# Fitting an antibody to a lysine-rich face of a lipocalin-like protein

One lysine stands out at this site: it projects from a target strand and pairs with two antibody glutamates, one from each chain. The target is a lipocalin-like domain-containing protein from Flavobacterium branchiophilum, and the binder is an antibody Fv. Every structure and outcome here is predicted, and nothing rests on measured binding.

Target sequence: MTFKNLFLIGLGMLFFSCTPSKPIEEAKINGYWEIQNVVLPDGSEKGYKVNESIDYFEIKNHKGFRKKVHPQLDGSYLVSDDFEDVKVIQQSGKSYLVYPKTKDTVKEEILQASEHFLVLKDAKGFEYQYNRQEPYSKK

Starting design: VH: EVKLLESGGGLVQPGGSLKLSCAASGFTFSDSSMNWVRQAPGKGLEWIGEIDPSGTTINYTPSLKDKFIISRDNAKNTLYLQMIKVRSEDTALYYCVREEQEYSTFDSWGQGTLVTVSA VL: QAVVTQESALTTSPGETVTLTCRSSTGAVAMGHFANWVQEKPDHLFTGLIGGTSNRVPGVPARFSGSLIGDKAALTITGAQTEDEAIYFCALEGMSDTVFGGGTKLTVL

In silico complex, binder last:
């Protein structure tokens, strides 16, 4: 397998360039996420320092919630009562986070959900880039 | 205009099997979650289950699990309900229901297909 | 699985405001649940009214609204009309199942 791939890389790249984007793996959305960067619609970027709150997702069977949690010095999270119910939907081959109970629902396209990265794009074209945080105790 | 048309109902003997179909039109079927709901004579509504747009996530009312198999064919815009070893309690109108996903509304209902399990 | 409870019957008059409620046996209708309201008219004519707890289906009259009141989902008809006489079902949509209530027969006299 390995030695055959060395000679076919150039030709194989032509074939692989035609593959569609991978489907979003919903389970990868779950857990704790810290905002790192925002890409504005004009392509400019604004970086973020380690901030005071972390987003926590818990989703099963396309339904769940998103909460703000606040890391503490002892390694725990202070959990706020603020939450938003969320759904994961697919439309025209794209995956979205939607918030059905929120008036003027923010619809966020899920551009990436992986072991370390979550990338969401809102309807105004702002792209929010998150890094996964290691879980602390849920309090 | 959204249209949902159930078919495949009729008389069936206890212990028999029956497969219901729901033909969908007027929307992008492959983008929608679909549900089966039934109403026995003189009774209220009972949710049977749901299937997501891709057909990979299927949920059932727990007491009805293993009695029904929900499936879909997105190339044919068709939702299915396979009924297994039917009993007299399964006599009902069976409805195909679309869930609009952004706002979680059961916005479109078919007219129902009647299944009668003969005694 | 939860049992979903609705008033069995309510009576109102044209022009009055009436509120139907929807309660879960497992506690508050809150985090991770979406309430749906469906109207049944003769003969088995079902019309979706409200989903996502508060979102009106397009074309449904503005007098219908959905909300949470305390631990319950609620359907409010502001200025009821004679054509609103029907059976109203709620459904509580959770992460892995949906449960319908028994329905409320609304009479408008």
């Amino acid at each position: 397998m390995t030695f055959k791939n060395l000679f076919l890389i150039g030709l194989g790249m032509l074939f692989f360039s035609c593959t569609p984007s991978k489907p979003i793996e919903e389970a990868k959305i779950n857990g704790y996420w810290e905002i790192q960067n925002v890409v504005l619609p004009d392509g400019s970027e604004k970086g973020y320092k380690v901030n005071e709150s972390i987003d926590y997702f818990e989703i099963k069977n396309h339904k769940g919630f998103r909460k703000k949690v606040h890391p503490q010095l002892d390694g725990s999270y202070l959990v706020s009562d603020d939450f938003e119910d969320v759904k994961v939907i697919q439309q025209s081959g794209k995956s979205y986070l939607v918030y059905p109970k929120t008036k003027d629902t923010v619809k966020e396209e899920i551009l990436q959900a992986s072991e370390h990265f979550l990338v969401l794009k809102d309807a105004k074209g702002f792209e929010y880039q998150y890094n996964r945080q290691e879980p602390y105790s849920k309090k | 205009e959204v249209k949902l048309l159930e078919s495949g109902g009729g008389l069936v003997q206890p212990g028999g099997s029956l497969k219901l179909s729901c033909a969908a039109s007027g929307f992008t079927f492959s983008d929608s979650s679909m549900n089966w709901v039934r109403q026995a004579p003189g009774k209220g509504l009972e949710w049977i289950g749901e299937i997501d747009p891709s057909g990979t996530t299927i949920n059932y009312t727990p007491s009805l699990k293993d009695k029904f198999i929900i499936s879909r064919d997105n190339a044919k815009n068709t939702l299915y309900l396979q009924m297994i070893k039917v009993r007299s309690e399964d006599t009902a109108l069976y409805y195909c229901v679309r869930e609009e996903q952004e706002y979680s509304t059961f916005d479109s209902w078919g007219q129902g297909t009647l299944v009668t399990v003969s005694a | 699985q939860a049992v979903v409870t609705q008033e069995s019957a309510l009576t109102t008059s044209p022009g009055e405001t009436v509120t139907l409620t929807c309660r879960s046996s497992t506690g508050a209708v809150a985090m991770g649940h979406f309430a749906n309201w469906v109207q049944e008219k003769p003969d088995h004519l079902f019309t979706g009214l409200i989903g996502g707890t508060s979102n009106r289906v397009p074309g449904v009259p503005a007098r219908f609204s959905g909300s949470l009141i305390g631990d319950k989902a609620a359907l409010t008809i502001t200025g009821a009309q004679t054509e609103d006489e029907a059976i109203y079902f709620c459904a509580l949509e959770g992460m892995s199942d949906t449960v319908f209530g028994g329905g409320t027969k609304l009479t408008v006299l």

Binder residues are marked HC (heavy chain) or LC (light chain), and unmarked residues belong to the target. Numbering is sequential along each chain. Each step makes one or more swaps in the template, the best design so far, and is compared with it.

## Step 1: LC Gly94Leu

LC Gly94, in CDR-L3, hydrogen-bonds through its backbone to the target's Lys63, the lysine held between the glutamates. Predicted binding is weaker with leucine, so glycine stays. No reliable pose emerges; the loop may need glycine's small size or backbone freedom.

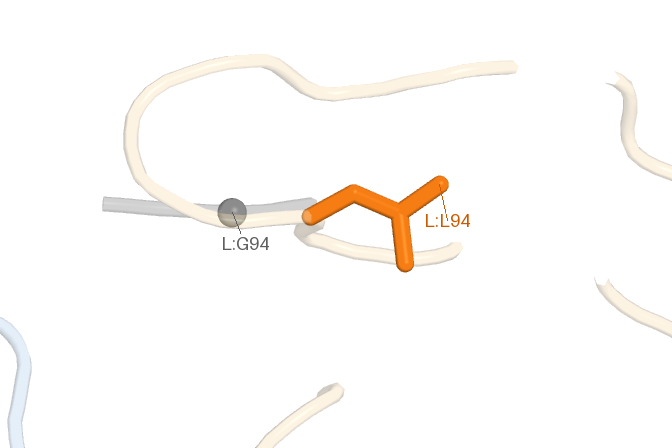
LC Gly94Leu is shown with the old side chain gray and the new one orange; target residues, blue in other close-ups, are too distant to appear. Dashes in these pictures mark polar contacts in a single prediction; the text follows the consensus of the predictions, so the two can differ.

## Step 2: LC Thr53Tyr

In CDR-L2, LC Thr53 rests against Lys101. The tyrosine variant comes out behind in the prediction and is dropped. Its placement is uncertain, but a large ring may not fit where threonine does.

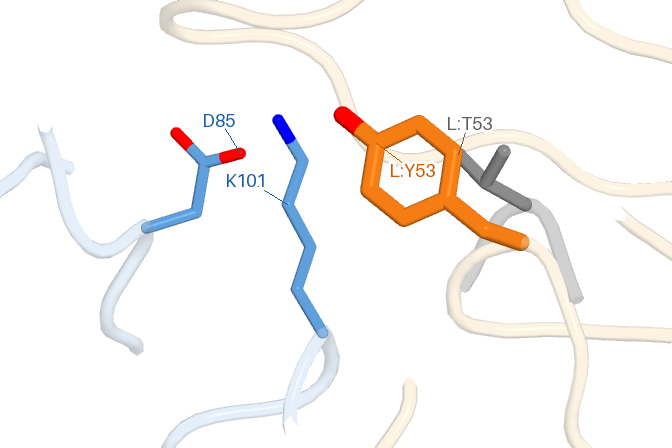
LC Thr53Tyr is shown with target Asp85 and Lys101.

## Step 3: LC Met31Thr

LC Met31, in CDR-L1, lies against two aromatic strand residues, Phe65 and Phe83. Threonine is predicted to impair binding, and the template stands. The complex cannot be modelled with confidence, though a shorter, more polar side chain would probably cover these rings less well.

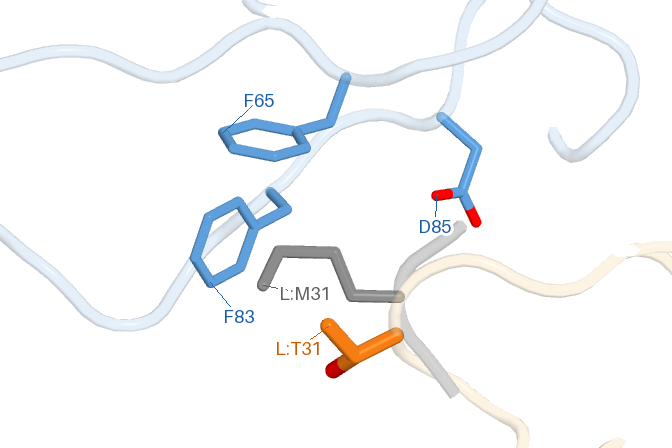
LC Met31Thr appears with target Phe65, Phe83 and Asp85.

## Step 4: HC Ser54Gly

HC Ser54, in CDR-H2, has no lasting contact with the target. Predicted affinity is essentially unchanged with glycine, and serine is retained. Glycine finds no steady partner either, which likely explains why the swap matters so little.

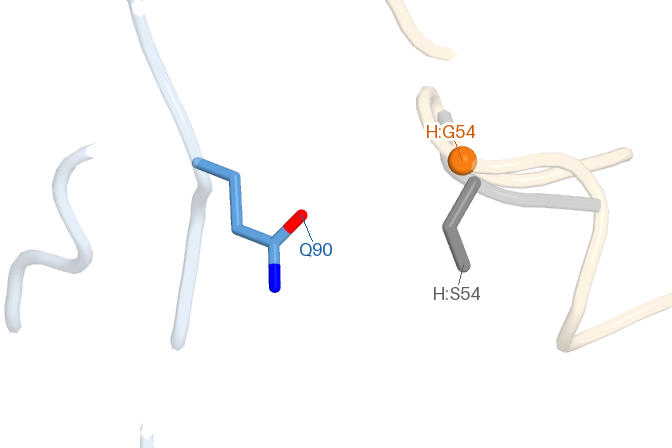
HC Ser54Gly is shown with target Gln90.

## Step 5: LC Ser54Pro

LC Ser54, in CDR-L2, only grazes Lys101. With proline, predicted binding is much stronger, and this design becomes the template. The ring now packs against Lys101. Lysine offers a hydrocarbon stem as well as a charged tip, and proline may exploit that surface while stiffening the binder's loop.

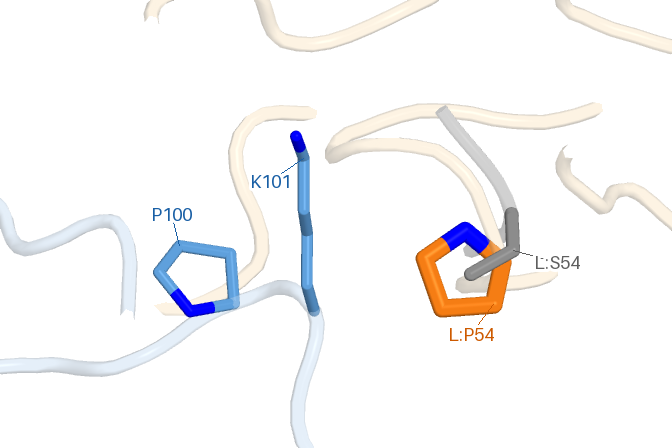
LC Ser54Pro appears with target Pro100 and Lys101.

## Step 6: LC Ala30Ile

The backbone of LC Ala30, in CDR-L1, hydrogen-bonds to Lys101. Predicted affinity decreases sharply with isoleucine, and the swap is set aside. There is no dependable pose to inspect. The branched side chain may be hard to accommodate among its present neighbours, including LC Met31.

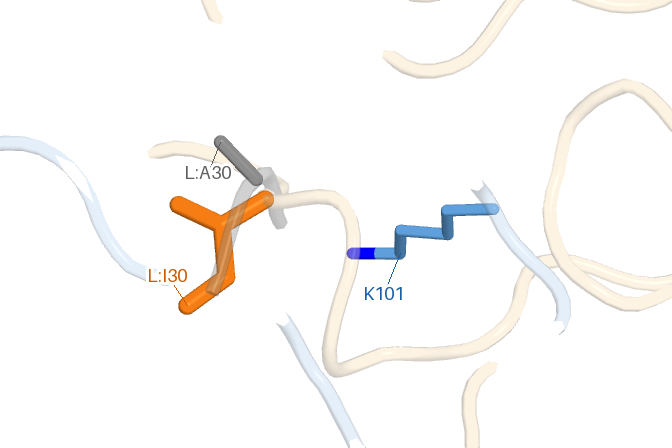
LC Ala30Ile is laid onto the earlier design's pose, with target Lys101.

## Step 7: LC Met31Gly

In the current template, LC Met31 leans on Phe83. Glycine scores below it in the prediction, so methionine remains. LC Gly31 merely brushes Phe83, Asp85 and Lys101, while LC Glu93 gains a salt bridge to Lys87. That gain apparently cannot make up for the lost packing on Phe83.

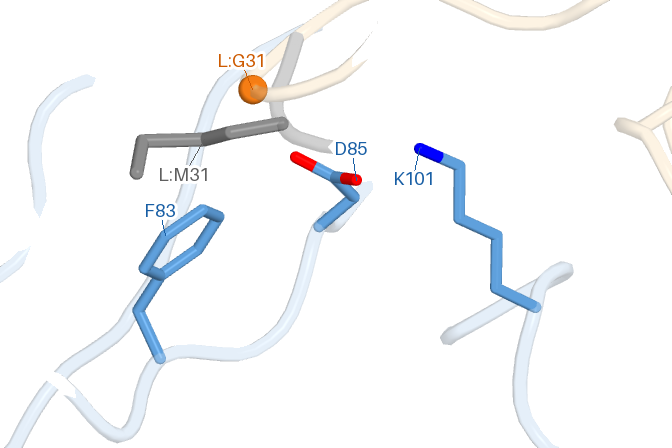
LC Met31Gly is shown with target Phe83, Asp85 and Lys101.

## Step 8: LC Pro54Tyr

This swap replaces the CDR-L2 proline lying against Lys101. Predicted binding is weaker, and proline is kept. Tyrosine also packs against Lys101, so that contact alone does not explain the preference. Proline's compact shape or constrained backbone may be what counts.

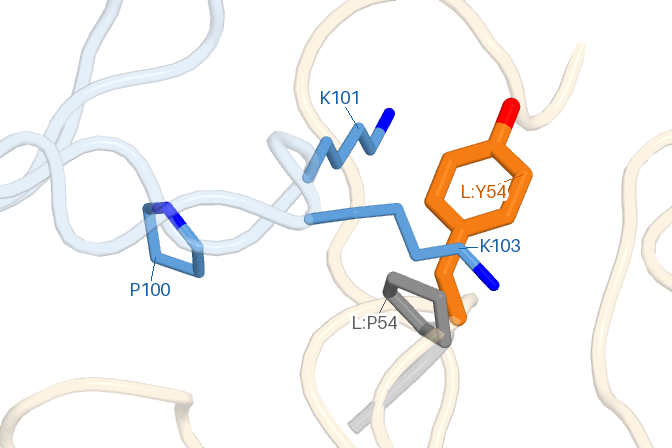
LC Pro54Tyr appears with target Pro100, Lys101 and Lys103.

## Step 9: LC Asn55Phe

LC Asn55, also in CDR-L2, hydrogen-bonds to the backbone of Pro100 in a target loop. Phenylalanine comes out far behind in the prediction and is discarded. It makes no persistent target contact. Its ring cannot replace the amide's hydrogen bond, a likely cause of the loss.

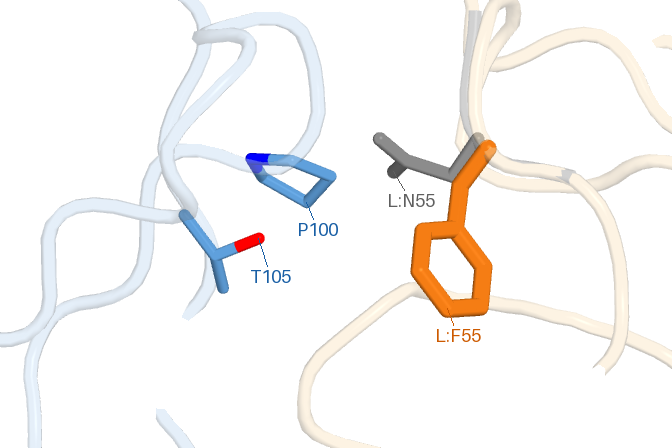
LC Asn55Phe is shown with target Pro100 and Thr105.

## Step 10: HC Tyr103Lys + LC Ala30Ile + LC Met31Gly + LC Met95Pro

HC Tyr103, in CDR-H3, rests on Thr105. LC Ala30 bonds through its backbone to Lys101, LC Met31 covers Phe83, and LC Met95, in CDR-L3, lies along Lys63, Gly64 and Phe65. Together the swaps are predicted to improve binding, and all four enter the template.

LC Ile30 takes over Phe83, and the LC Gly31 backbone bonds to Asp85. LC Pro95 sits against Lys60 and Lys63, with a backbone hydrogen bond to Asn61, while HC Lys103 only skims Pro100. New hydrogen bonds also join HC Glu102 to Gln91, the LC Val29 backbone to Lys101, and the backbones of LC Gly32 and target Gly64.

Both CDR-L1 swaps lose when made alone, so context matters. Glycine may make room for isoleucine, which in turn replaces methionine's packing, but no single swap can be given the credit.

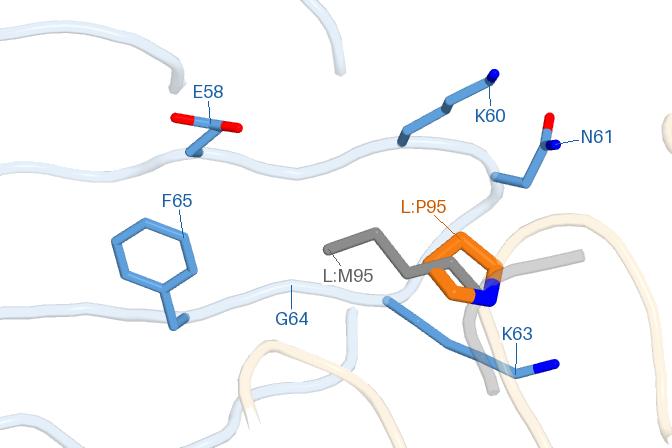
LC Met95Pro appears with target Glu58, Lys60, Asn61, Lys63, Gly64 and Phe65.

## Step 11: LC Thr53Ile

LC Thr53 still sits against Lys101. Isoleucine makes predicted binding much weaker, so threonine stays. The variant has no trustworthy pose. Since tyrosine also loses here, the position may need a small polar side chain.

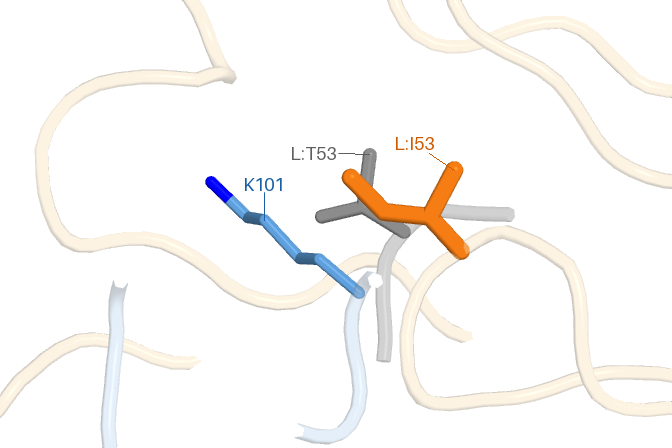
LC Thr53Ile is shown with target Lys101.

## Step 12: HC Ser104Arg

HC Ser104, in CDR-H3, hydrogen-bonds to Lys87 and nestles against Pro100. The arginine variant scores far below the template in the prediction and is dropped. Its binding geometry is unresolved, but a long, positive side chain could both crowd this spot and repel Lys87.

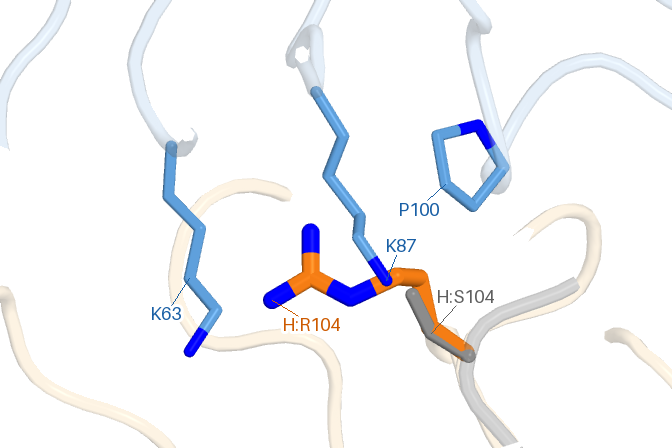
HC Ser104Arg is laid onto the earlier design's pose, with target Lys63, Lys87 and Pro100.

## Step 13: LC Ile30Ala + LC Gly31Asn + LC Glu93Asp + LC Pro95Arg

LC Ile30 covers Phe83, and the LC Gly31 backbone bonds to Asp85. In CDR-L3, LC Glu93 packs and pairs with Lys63, while LC Pro95 meets Lys60, Asn61 and Lys63. Predicted affinity decreases, and none of these swaps is kept.

LC Ala30 regains its backbone bond to Lys101, but LC Asn31 makes only glancing contacts. LC Asp93 keeps the salt bridge without the packing, and LC Arg95 lies on Gly64 and Phe65. The backbone bonds from LC Val29 to Lys101 and LC Gly32 to Gly64 disappear. A looser CDR-L1 fit may contribute, though the four effects cannot be separated.

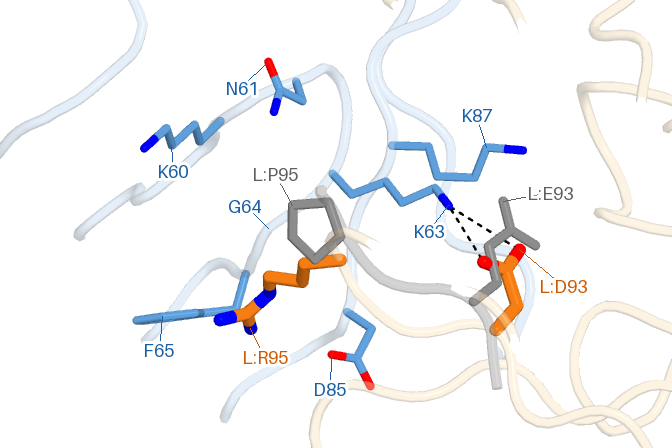
LC Pro95Arg + LC Glu93Asp are shown with target residues including Lys60, Lys63, Gly64, Phe65 and Lys87.

## Step 14: HC Gln101Ile

HC Gln101, in CDR-H3, lies against Ile89 and bonds through its backbone to Lys87. Isoleucine is predicted to impair binding severely, and glutamine remains. Both contacts survive, although packing is lost between HC Ser104 and Pro100 and between LC Pro95 and Lys60. This suggests a shift in the wider fit, but does not fully explain so large a drop.

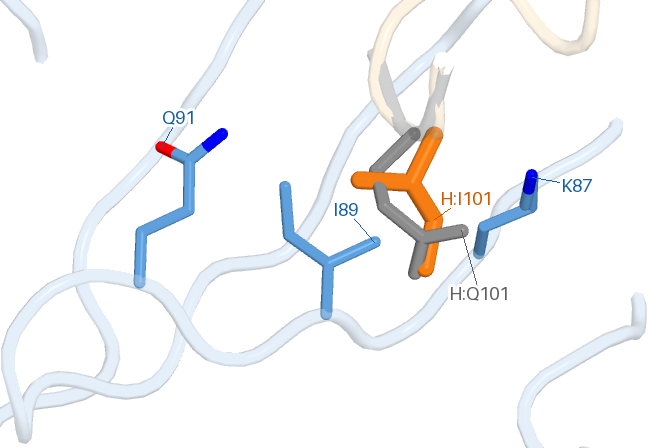
HC Gln101Ile appears with target Lys87, Ile89 and Gln91.

## Step 15: LC Ser96Asp

LC Ser96, in CDR-L3, just reaches Lys60 and Asn61. Aspartate comes out ahead in the prediction and joins the template. It forms a salt bridge with Lys60, the likely source of the gain. Elsewhere, HC Gln101 loses its backbone bond to Lys87, and LC Glu93 gains a salt bridge to that lysine.

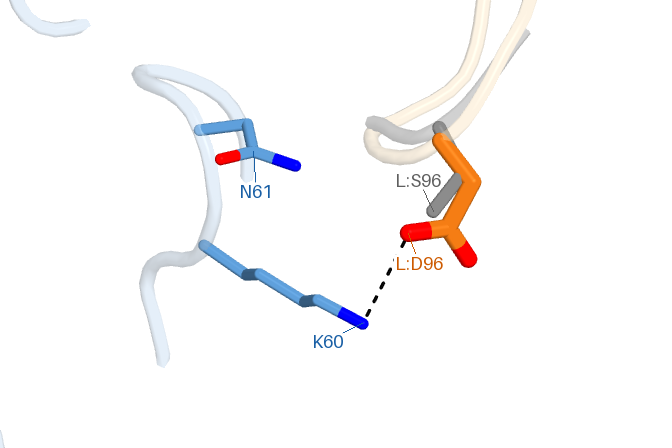
LC Ser96Asp is shown with target Lys60 and Asn61.

## Step 16: LC Gly32Ser

LC Gly32, in CDR-L1, uses its backbone to hydrogen-bond to Asp85 and to the Gly64 backbone. Predicted binding is far weaker with serine, so glycine is retained. No convincing pose is found. Such a close backbone approach may leave no room for even a small side chain.

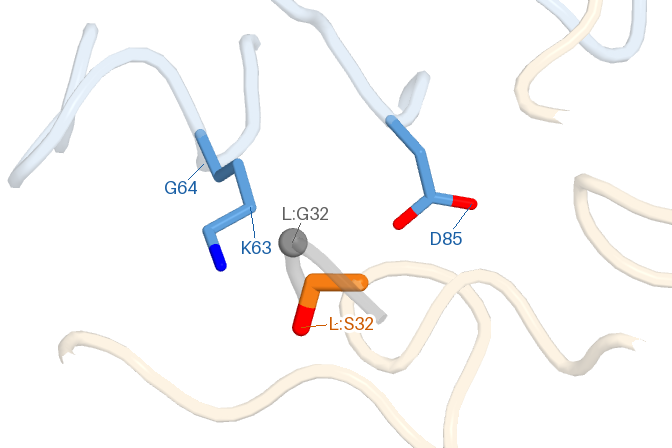
LC Gly32Ser appears with target Lys63, Gly64 and Asp85.

## The resulting design

The best design is the template from step 15, carrying HC Tyr103Lys + LC Ala30Ile + LC Met31Gly + LC Ser54Pro + LC Met95Pro + LC Ser96Asp. Its predicted binding is much stronger than the starting design's, and its interface is modelled with confidence.

Final design: VH: EVKLLESGGGLVQPGGSLKLSCAASGFTFSDSSMNWVRQAPGKGLEWIGEIDPSGTTINYTPSLKDKFIISRDNAKNTLYLQMIKVRSEDTALYYCVREEQEKSTFDSWGQGTLVTVSA VL: QAVVTQESALTTSPGETVTLTCRSSTGAVIGGHFANWVQEKPDHLFTGLIGGTPNRVPGVPARFSGSLIGDKAALTITGAQTEDEAIYFCALEGPDDTVFGGGTKLTVL

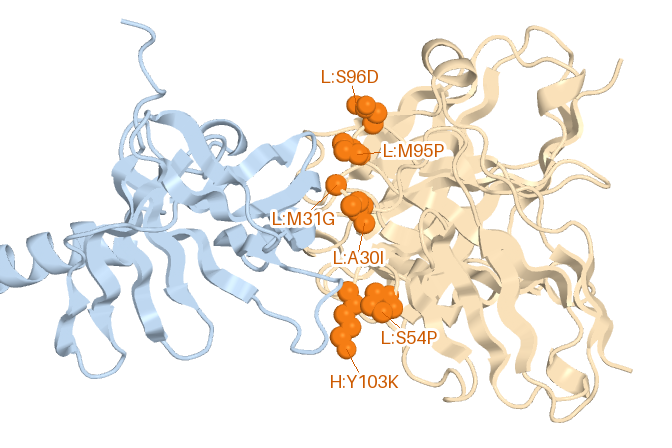
The whole final complex shows the target in pale blue and the binder in pale orange, with side chains that differ from the start as orange spheres.

## What this target wants from a binder

The predictions favor acidic partners for the target's strand lysines: LC Asp96 for Lys60, HC Glu50 and LC Glu93 for Lys63, HC Glu99 and LC Glu93 for Lys87, and HC Glu102 for Lys107. Of these, only LC Asp96 is tested by a single swap.

At the Pro100–Lys101 loop, they favor compact residues that pack or hydrogen-bond: LC Thr53, LC Pro54, LC Asn55 and HC Ser104. Phe83 appears to want hydrophobic cover, from LC Met31 or, in the remodelled loop, LC Ile30 beside LC Gly31. Glycine is preferred at LC positions 32 and 94, where the backbone makes the contact, and glutamine beats isoleucine at HC position 101.

The predictions argue against adding bulk at those close contacts, putting arginine beside Lys87, removing the hydrogen bond to Pro100, or uncovering Phe83 without a replacement.